Researcher: The target is a response regulator transcription factor from Adlercreutzia, possibly just one domain of it.

Target sequence: MKREAERLQLAKSGYADSQLADPEVPQEPDIEALCAKAARTYDLTRREEDVLRLLVEGRTAPQIAEELVVSLNTVKTHVRNLYRKLGINRRADLACCLGS

Starting nanobody: QVQLVESGGGLVQAGDSLRLSCAASGRTSSTSVTAWFRQAPGKEREFVAAIYIAAGITYYADSVRGRFTISKDNAKNTVNLRMNSLKSEDTAIYYCAAKGITRRGSSINEENINYWGQGTQVTVSS

Predicted complex (target, then binder):
Amino acid sequence: MKREAERLQLAKSGYADSQLADPEVPQEPDIEALCAKAARTYDLTRREEDVLRLLVEGRTAPQIAEELVVSLNTVKTHVRNLYRKLGINRRADLACCLGS
Amino acid sequence: QVQLVESGGGLVQAGDSLRLSCAASGRTSSTSVTAWFRQAPGKEREFVAAIYIAAGITYYADSVRGRFTISKDNAKNTVNLRMNSLKSEDTAIYYCAAKGITRRGSSINEENINYWGQGTQVTVSS
């Protein structure tokens, strides 16, 4: 009975890649997974993916520069390239590209 | 540092709508995520919805997706949860929660939450 219900639950999800979580464990939001998906979708570099995550979490450009150990100008270049690949102009537009 | 106060809970009928608000005070600019959790009697507290403040990205638990909407009101410094099509299984104490900008951990779970409100009761009778 329990195994049948669990199998039916997995079948109802209909997702091959994103539905690997155990049926008994609730799915929690994971910004790293979201950013990794975006990196595959938009062909982001590793640095652009790192910058994306920190932008979503609310870091300022100076904080990103400090955390990644790069210059502020380097961060600004990564942000510009990231936004170009996503087709957006500002941080508030990230929701349209990352989903949910 | 950051204080969270929930409001808007109450007793409603199944099918009704209700709007919860979370008012934040203190060093609110240091908040990365605001979230709602809930705890039904005899159950563990569970994630309901979250919003990343800077990017506007929202997340919803599967049980509420399509029925609940989380949003931020910058002018009032509040985060709201509009709950439509309420069901008896939505009965719980609803907690506002916040994760700080410097808090490590990418998941929005109890382990990564820095600040909790006191909770507000939502009761849905059928």

Modeller: All structures here, and the effects of every change, are inferred from computed predictions rather than measured.

Researcher: Suppose the first trial changes the nanobody's Gly56 to Pro, numbering sequentially along each chain. Is it predicted to become a poorer binder?

Modeller: Yes, a poorer one. Gly56, in CDR2, only grazes the target's Ala95, and the proline variant has no reliable pose. Proline restricts the backbone, so the loop may need glycine's freedom. The starting design remains the current lead.

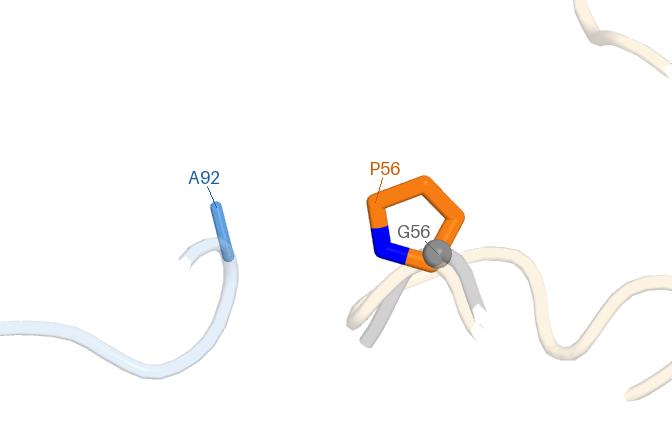
Gly56 to Pro, overlaid on the earlier pose near target Ala92, with the old side chain gray, the new one orange and target residues blue. These views use one predicted model apiece and draw its polar contacts as dashes; the text goes by what most predictions agree on, which may be fewer bonds.

Researcher: So if I introduce Ser106 to Thr, does predicted binding go down?

Modeller: No, it goes up. In CDR3, the serine hydrogen-bonds to the target's Asp30 and rests against Glu32. Threonine lacks that bond in this model but packs against both Ile31 and Glu32, so its extra methyl probably improves the fit at the start of this helix. The binder's Lys99 also gains a salt bridge to the target's Glu57, while binder Ile101 stops packing against target Arg59. This variant becomes the current lead.

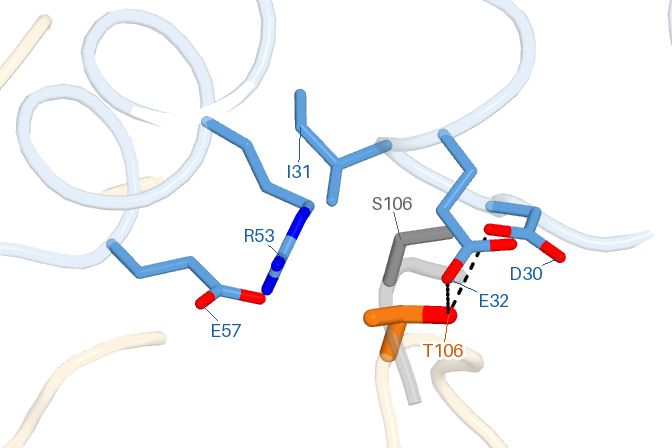
Ser106 to Thr, with target Asp30, Ile31 and Glu32.

Researcher: Should I expect Tyr52 to Asn to leave binding intact, or change it?

Modeller: Change it, much for the worse, by prediction. This CDR2 tyrosine lies across the target's Ile31, Val56 and Glu57. Small, polar asparagine probably cannot cover that largely hydrophobic patch, and the variant finds no convincing placement.

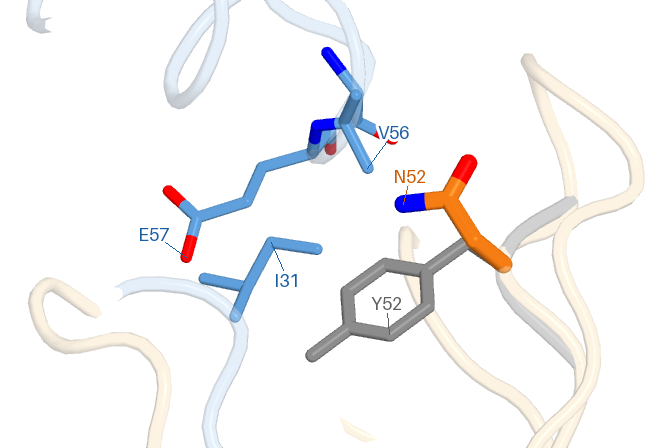
Tyr52 to Asn, overlaid on the earlier pose beside target Ile31, Val56 and Glu57.

Researcher: Can the Ser32 to Asn variant out-bind the current lead?

Modeller: No, it is predicted to fall short. Both side chains hydrogen-bond from CDR1 to the backbone of the target's Glu57, and asparagine also presses against that residue. The binder gains contacts around target Gln27 and Glu28, but its Phe47, Tyr52 and Ile57 each lose a packing partner. The larger side chain may nudge the binder out of position.

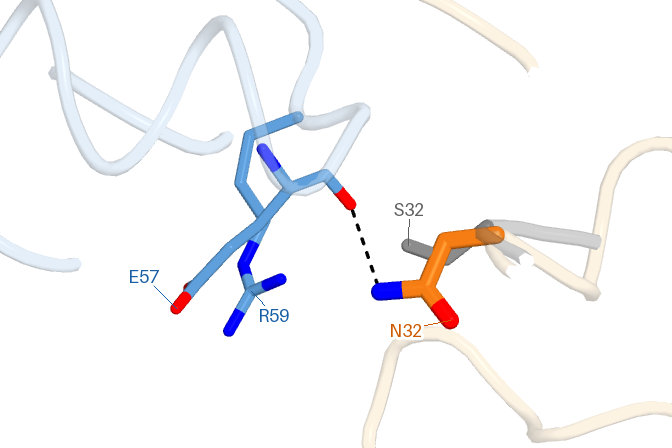
Ser32 to Asn, with target Glu57 and Arg59.

Researcher: Pick the right word for predicted binding with Tyr59 to Lys: stronger or weaker?

Modeller: Weaker. This CDR2 tyrosine rests on the target's Pro29. Lysine reaches both Pro29 and Glu28 but forms no salt bridge, so its charge apparently earns little. The binder also loses Ser32's hydrogen bond and Ile57's contact with target Leu34.

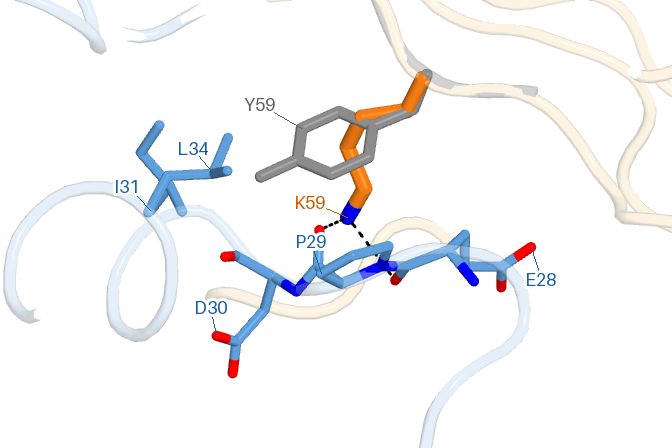
Tyr59 to Lys, with target Glu28, Pro29 and Leu34.

Researcher: Suppose we change Arg104 to Tyr. Is the modelled binder poorer?

Modeller: Yes, poorer. This CDR3 arginine forms a salt bridge with the target's Glu67, despite sitting near the like-charged Arg59. Tyrosine makes no lasting contact, and the binder's Lys99 loses its bridge too. The attraction seems to outweigh the nearby repulsion.

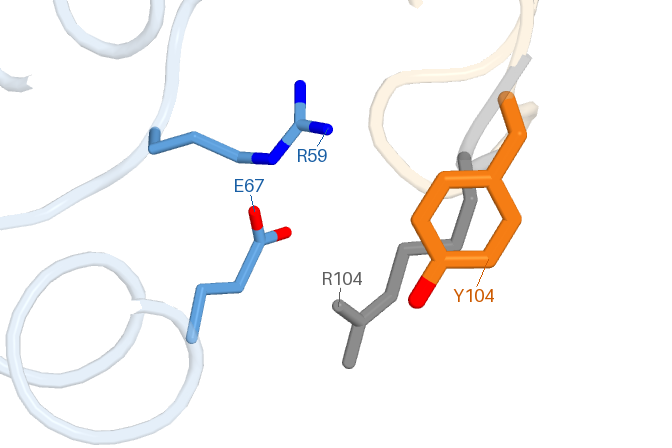
Arg104 to Tyr, with target Arg59 and Glu67.

Researcher: If I introduce Arg103 to Asp, does computed binding go down?

Modeller: Yes, it drops. Neither residue makes a steady target contact from this CDR3 position, so the effect looks indirect. Binder Ile101 regains its packing on target Arg59, but the Lys99 salt bridge disappears. Reversing the charge may disturb the loop or suit this acidic surface less well.

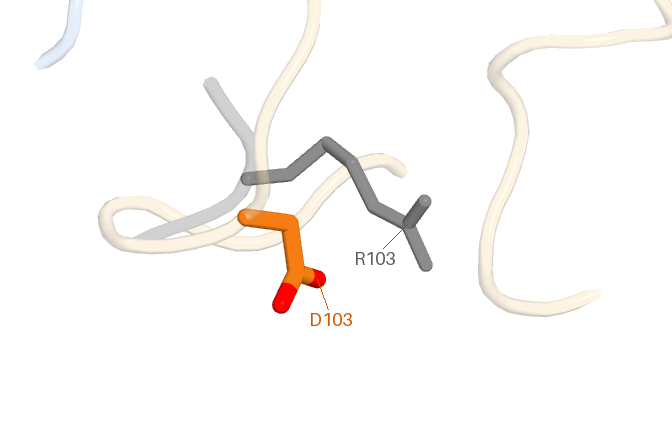
Arg103 to Asp, with no target residue close enough to draw.

Researcher: Should I expect Thr106 to Leu to leave binding intact, or change it?

Modeller: Change it, with a large predicted loss. Threonine fits against the target's Ile31 and Glu32, whereas the leucine variant cannot be placed with confidence. Leucine is bulkier and has no hydroxyl, and either difference could matter.

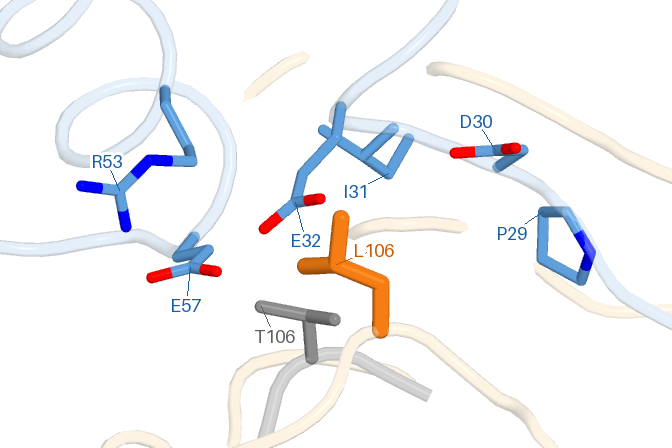
Thr106 to Leu, with target Asp30, Ile31 and Glu32.

Researcher: Can Ser32 to Ala beat the current lead?

Modeller: No, its predicted binding is weaker. Alanine only brushes the target's Glu57, having no hydroxyl to bond with its backbone. Together with the asparagine result, this suggests the position needs both a hydrogen-bond donor and a small size.

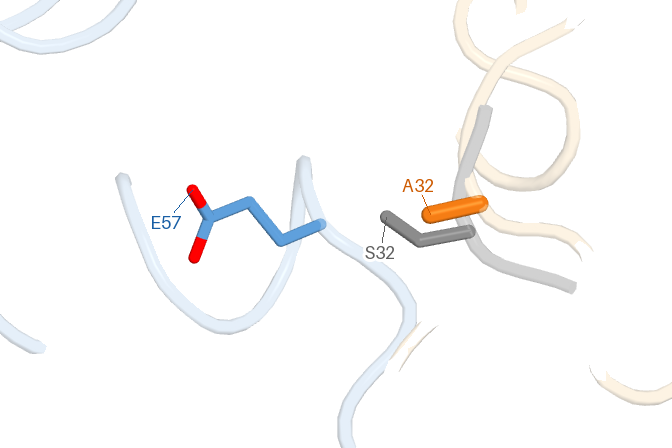
Ser32 to Ala, with target Glu57.

Researcher: And modelled binding with Tyr59 to Ile: stronger or weaker?

Modeller: Stronger. Isoleucine keeps the contact with the target's Pro29 and adds Leu34, so a compact hydrophobic side chain seems to suit this spot better than tyrosine or lysine. The binder's Ser107 and Asn109 gain contacts with target Glu28, while its Tyr52 lets go of target Glu57 and its Ile57 of target Leu34. The current lead now carries Ile59 and Thr106.

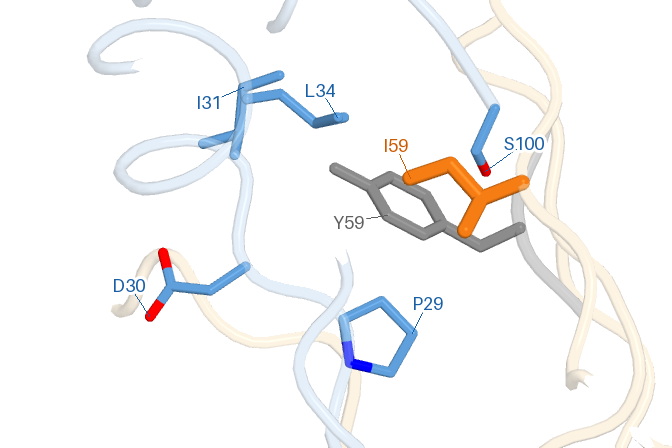
Tyr59 to Ile, with target Pro29 and Leu34.

Researcher: Suppose we change Thr106 to Ser in this background. Is it predicted to bind more poorly?

Modeller: Yes, more poorly. In the current lead, threonine hydrogen-bonds to the target's Asp30, packs against Ile31 and Glu32, and makes a backbone-to-backbone bond with Ile31. Serine keeps the Asp30 and Glu32 contacts but loses both with Ile31, which again points to the methyl group.

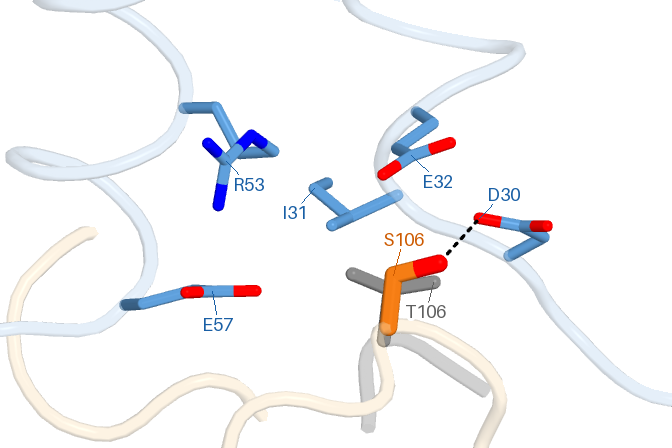
Thr106 to Ser, with target Asp30, Ile31 and Glu32.

Researcher: If I introduce Ile108 to Leu, does predicted binding go down?

Modeller: No, it holds about steady. Either CDR3 residue packs against the target's Pro29 and bonds to it backbone to backbone, so the side chain's branching seems unimportant. Elsewhere, one packing contact is traded for another. The current lead keeps isoleucine.

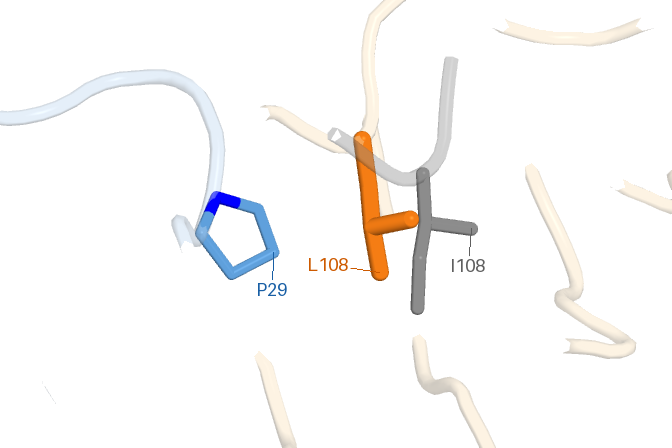
Ile108 to Leu, with target Pro29.

Researcher: Should I expect Arg104 to Leu to preserve binding, or change it?

Modeller: Change it, and the prediction is far worse. Leucine cannot replace the salt bridge to the target's Glu67 and makes no stable contact of its own. Binder Ser32 also loses its hydrogen bond. Both uncharged replacements fare worse, suggesting that the positive charge matters.

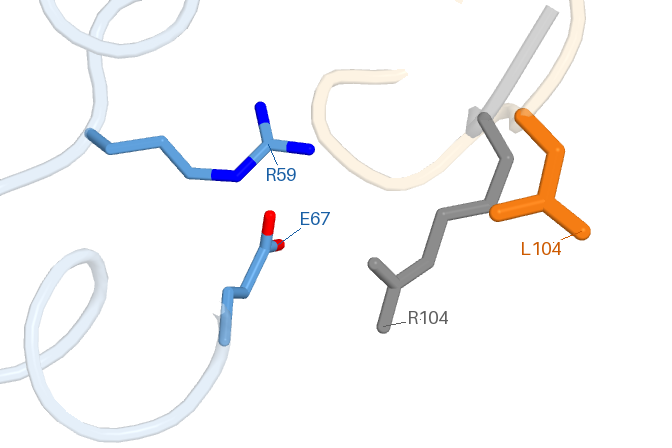
Arg104 to Leu, with target Arg59 and Glu67.

Researcher: Can the Tyr52 to Phe variant out-bind the current lead?

Modeller: No, it falls short in the prediction. Phenylalanine covers the target's Ile31 and Val56 just as tyrosine does. Yet the binder's Ser32 and Lys99 both release target Glu57, and its Ile59 leaves target Leu34, although binder Tyr60 gains a backbone bond to target Ser100. The hydroxyl may help organize its surroundings, but no direct target bond explains its value.

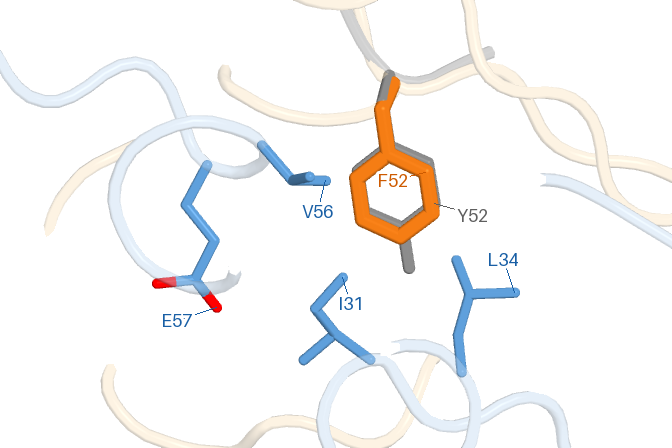
Tyr52 to Phe, with target Ile31, Leu34, Val56 and Glu57.

Researcher: Which word fits predicted binding with Asn109 to His: stronger or weaker?

Modeller: Weaker, by a wide margin. Both CDR3 residues hydrogen-bond to the target's Glu28 and pack against it. However, the binder's Thr106 and Ser107 lose their bonds to target Asp30, and Thr106 loses its packing on Ile31. CDR2 picks up some packing, but the bulkier ring may unseat this stretch of CDR3.

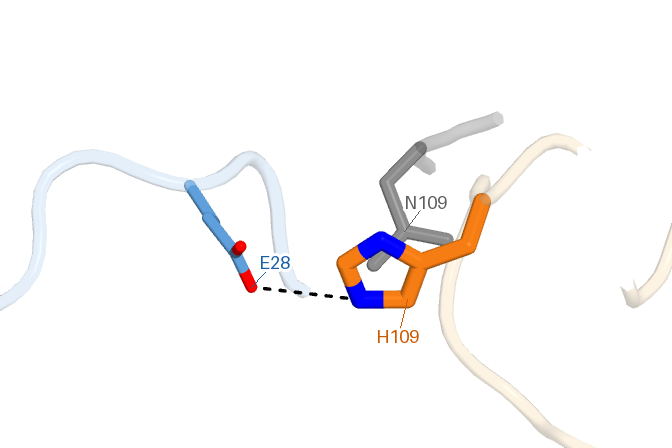
Asn109 to His, with target Glu28.

Researcher: Suppose we change Ala54 to Gly. Is that a poorer binder in the model?

Modeller: Yes, a much poorer one. This CDR2 alanine lightly touches the target's Leu55, Val56, Gly58, Arg91 and Ala92. Glycine holds none of them, and binder Ser32 loses its hydrogen bond. The methyl may fill a small hollow, and glycine may also loosen the loop.

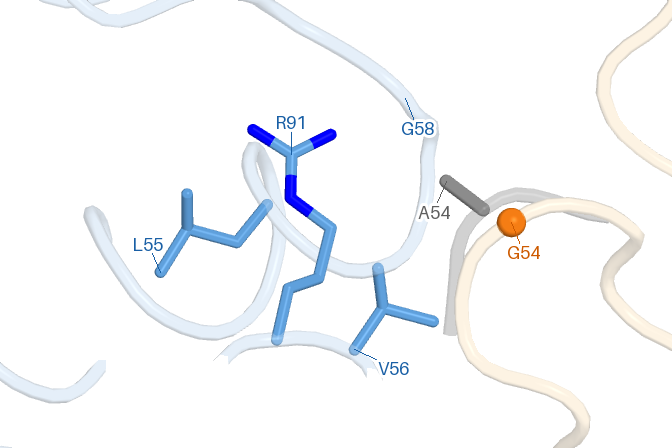
Ala54 to Gly, with target Leu55, Val56, Gly58 and Arg91.

Researcher: If I introduce Gly105 to Lys, does computed binding go down?

Modeller: Yes, it drops sharply. This CDR3 glycine just skims the target's Glu57, and lysine finds no steady partner despite that nearby acid. The binder also loses Ser32's bond and Ser107's packing on target Glu28. The loop may need a backbone shape that glycine adopts more easily.

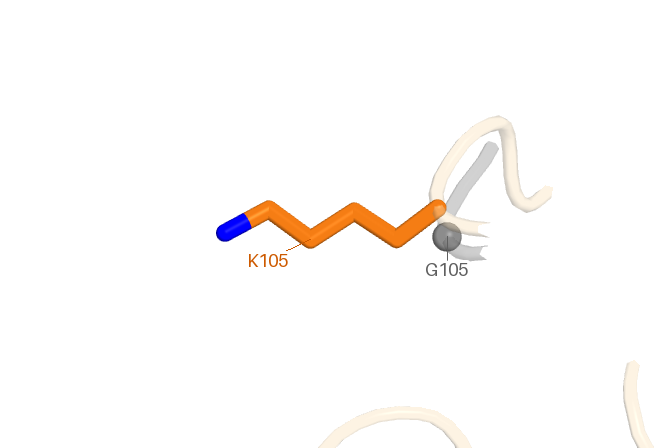
Gly105 to Lys, with no target residue close enough to draw.

Researcher: Should I expect Ser107 to Thr to leave binding intact, or change it?

Modeller: Change it, for the better, by prediction. This CDR3 serine hydrogen-bonds to the target's Glu28 and Asp30. Threonine keeps the Asp30 bond and the packing on Glu28, but gives up the Glu28 bond. The binder's framework Asp62 gains a backbone bond to target Gln27, while binder Ile59 leaves target Leu34. These exchanges do not clearly explain the gain, though threonine's branching may steady the loop. This variant becomes the current lead.

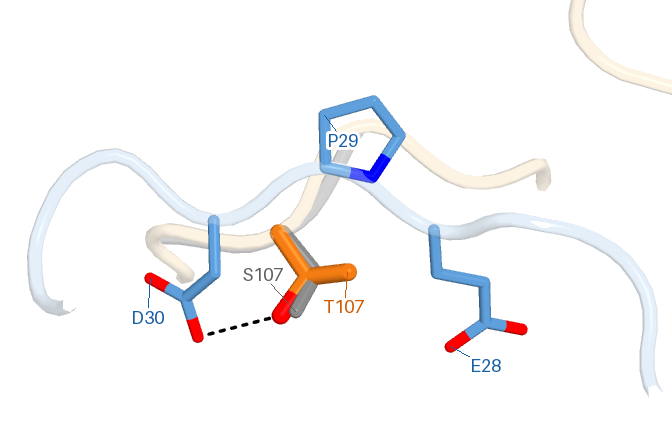
Ser107 to Thr, with the old binder overlaid on the new pose beside target Glu28, Pro29 and Asp30.

Researcher: Which design is best overall?

Modeller: The one combining Tyr59 to Ile, Ser106 to Thr and Ser107 to Thr. It is predicted to bind far better than the start, with a confidently modelled interface.

Final nanobody: QVQLVESGGGLVQAGDSLRLSCAASGRTSSTSVTAWFRQAPGKEREFVAAIYIAAGITIYADSVRGRFTISKDNAKNTVNLRMNSLKSEDTAIYYCAAKGITRRGTTINEENINYWGQGTQVTVSS

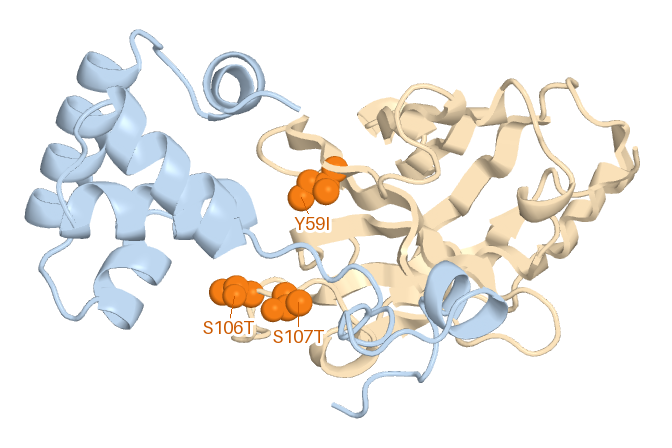
The final complex, with the target pale blue, the binder pale orange and the changed side chains as orange spheres.

Researcher: What does this target want from a binder?

Modeller: The predictions favor a close fit along the target's stretch from Gln27 to Glu32. On the binder, that means small, branched, hydroxyl-bearing threonines at 106 and 107, asparagine at 109, and hydrophobic cover for target Pro29 from Phe47, Ile59 and either isoleucine or leucine at 108.

The target's helical patch of Ile31, Val56, Leu94, Ala95 and Leu98 is covered by the binder's Tyr52, Ala55 and Ile57, with Ala54 alongside. Position 52 does best with both ring and hydroxyl. The favored polar anchors are the binder's small Ser32 and positive Lys99 at target Glu57, and its Arg104 at target Glu67.

On the binder, the predictions argue against extra bulk at 32, 106 or 109, removing the hydroxyl at 32 or the methyl at 54, putting lysine at 59, and losing the positive charge at 103 or 104. They also favor keeping Gly56 and Gly105, even though both scarcely touch the target.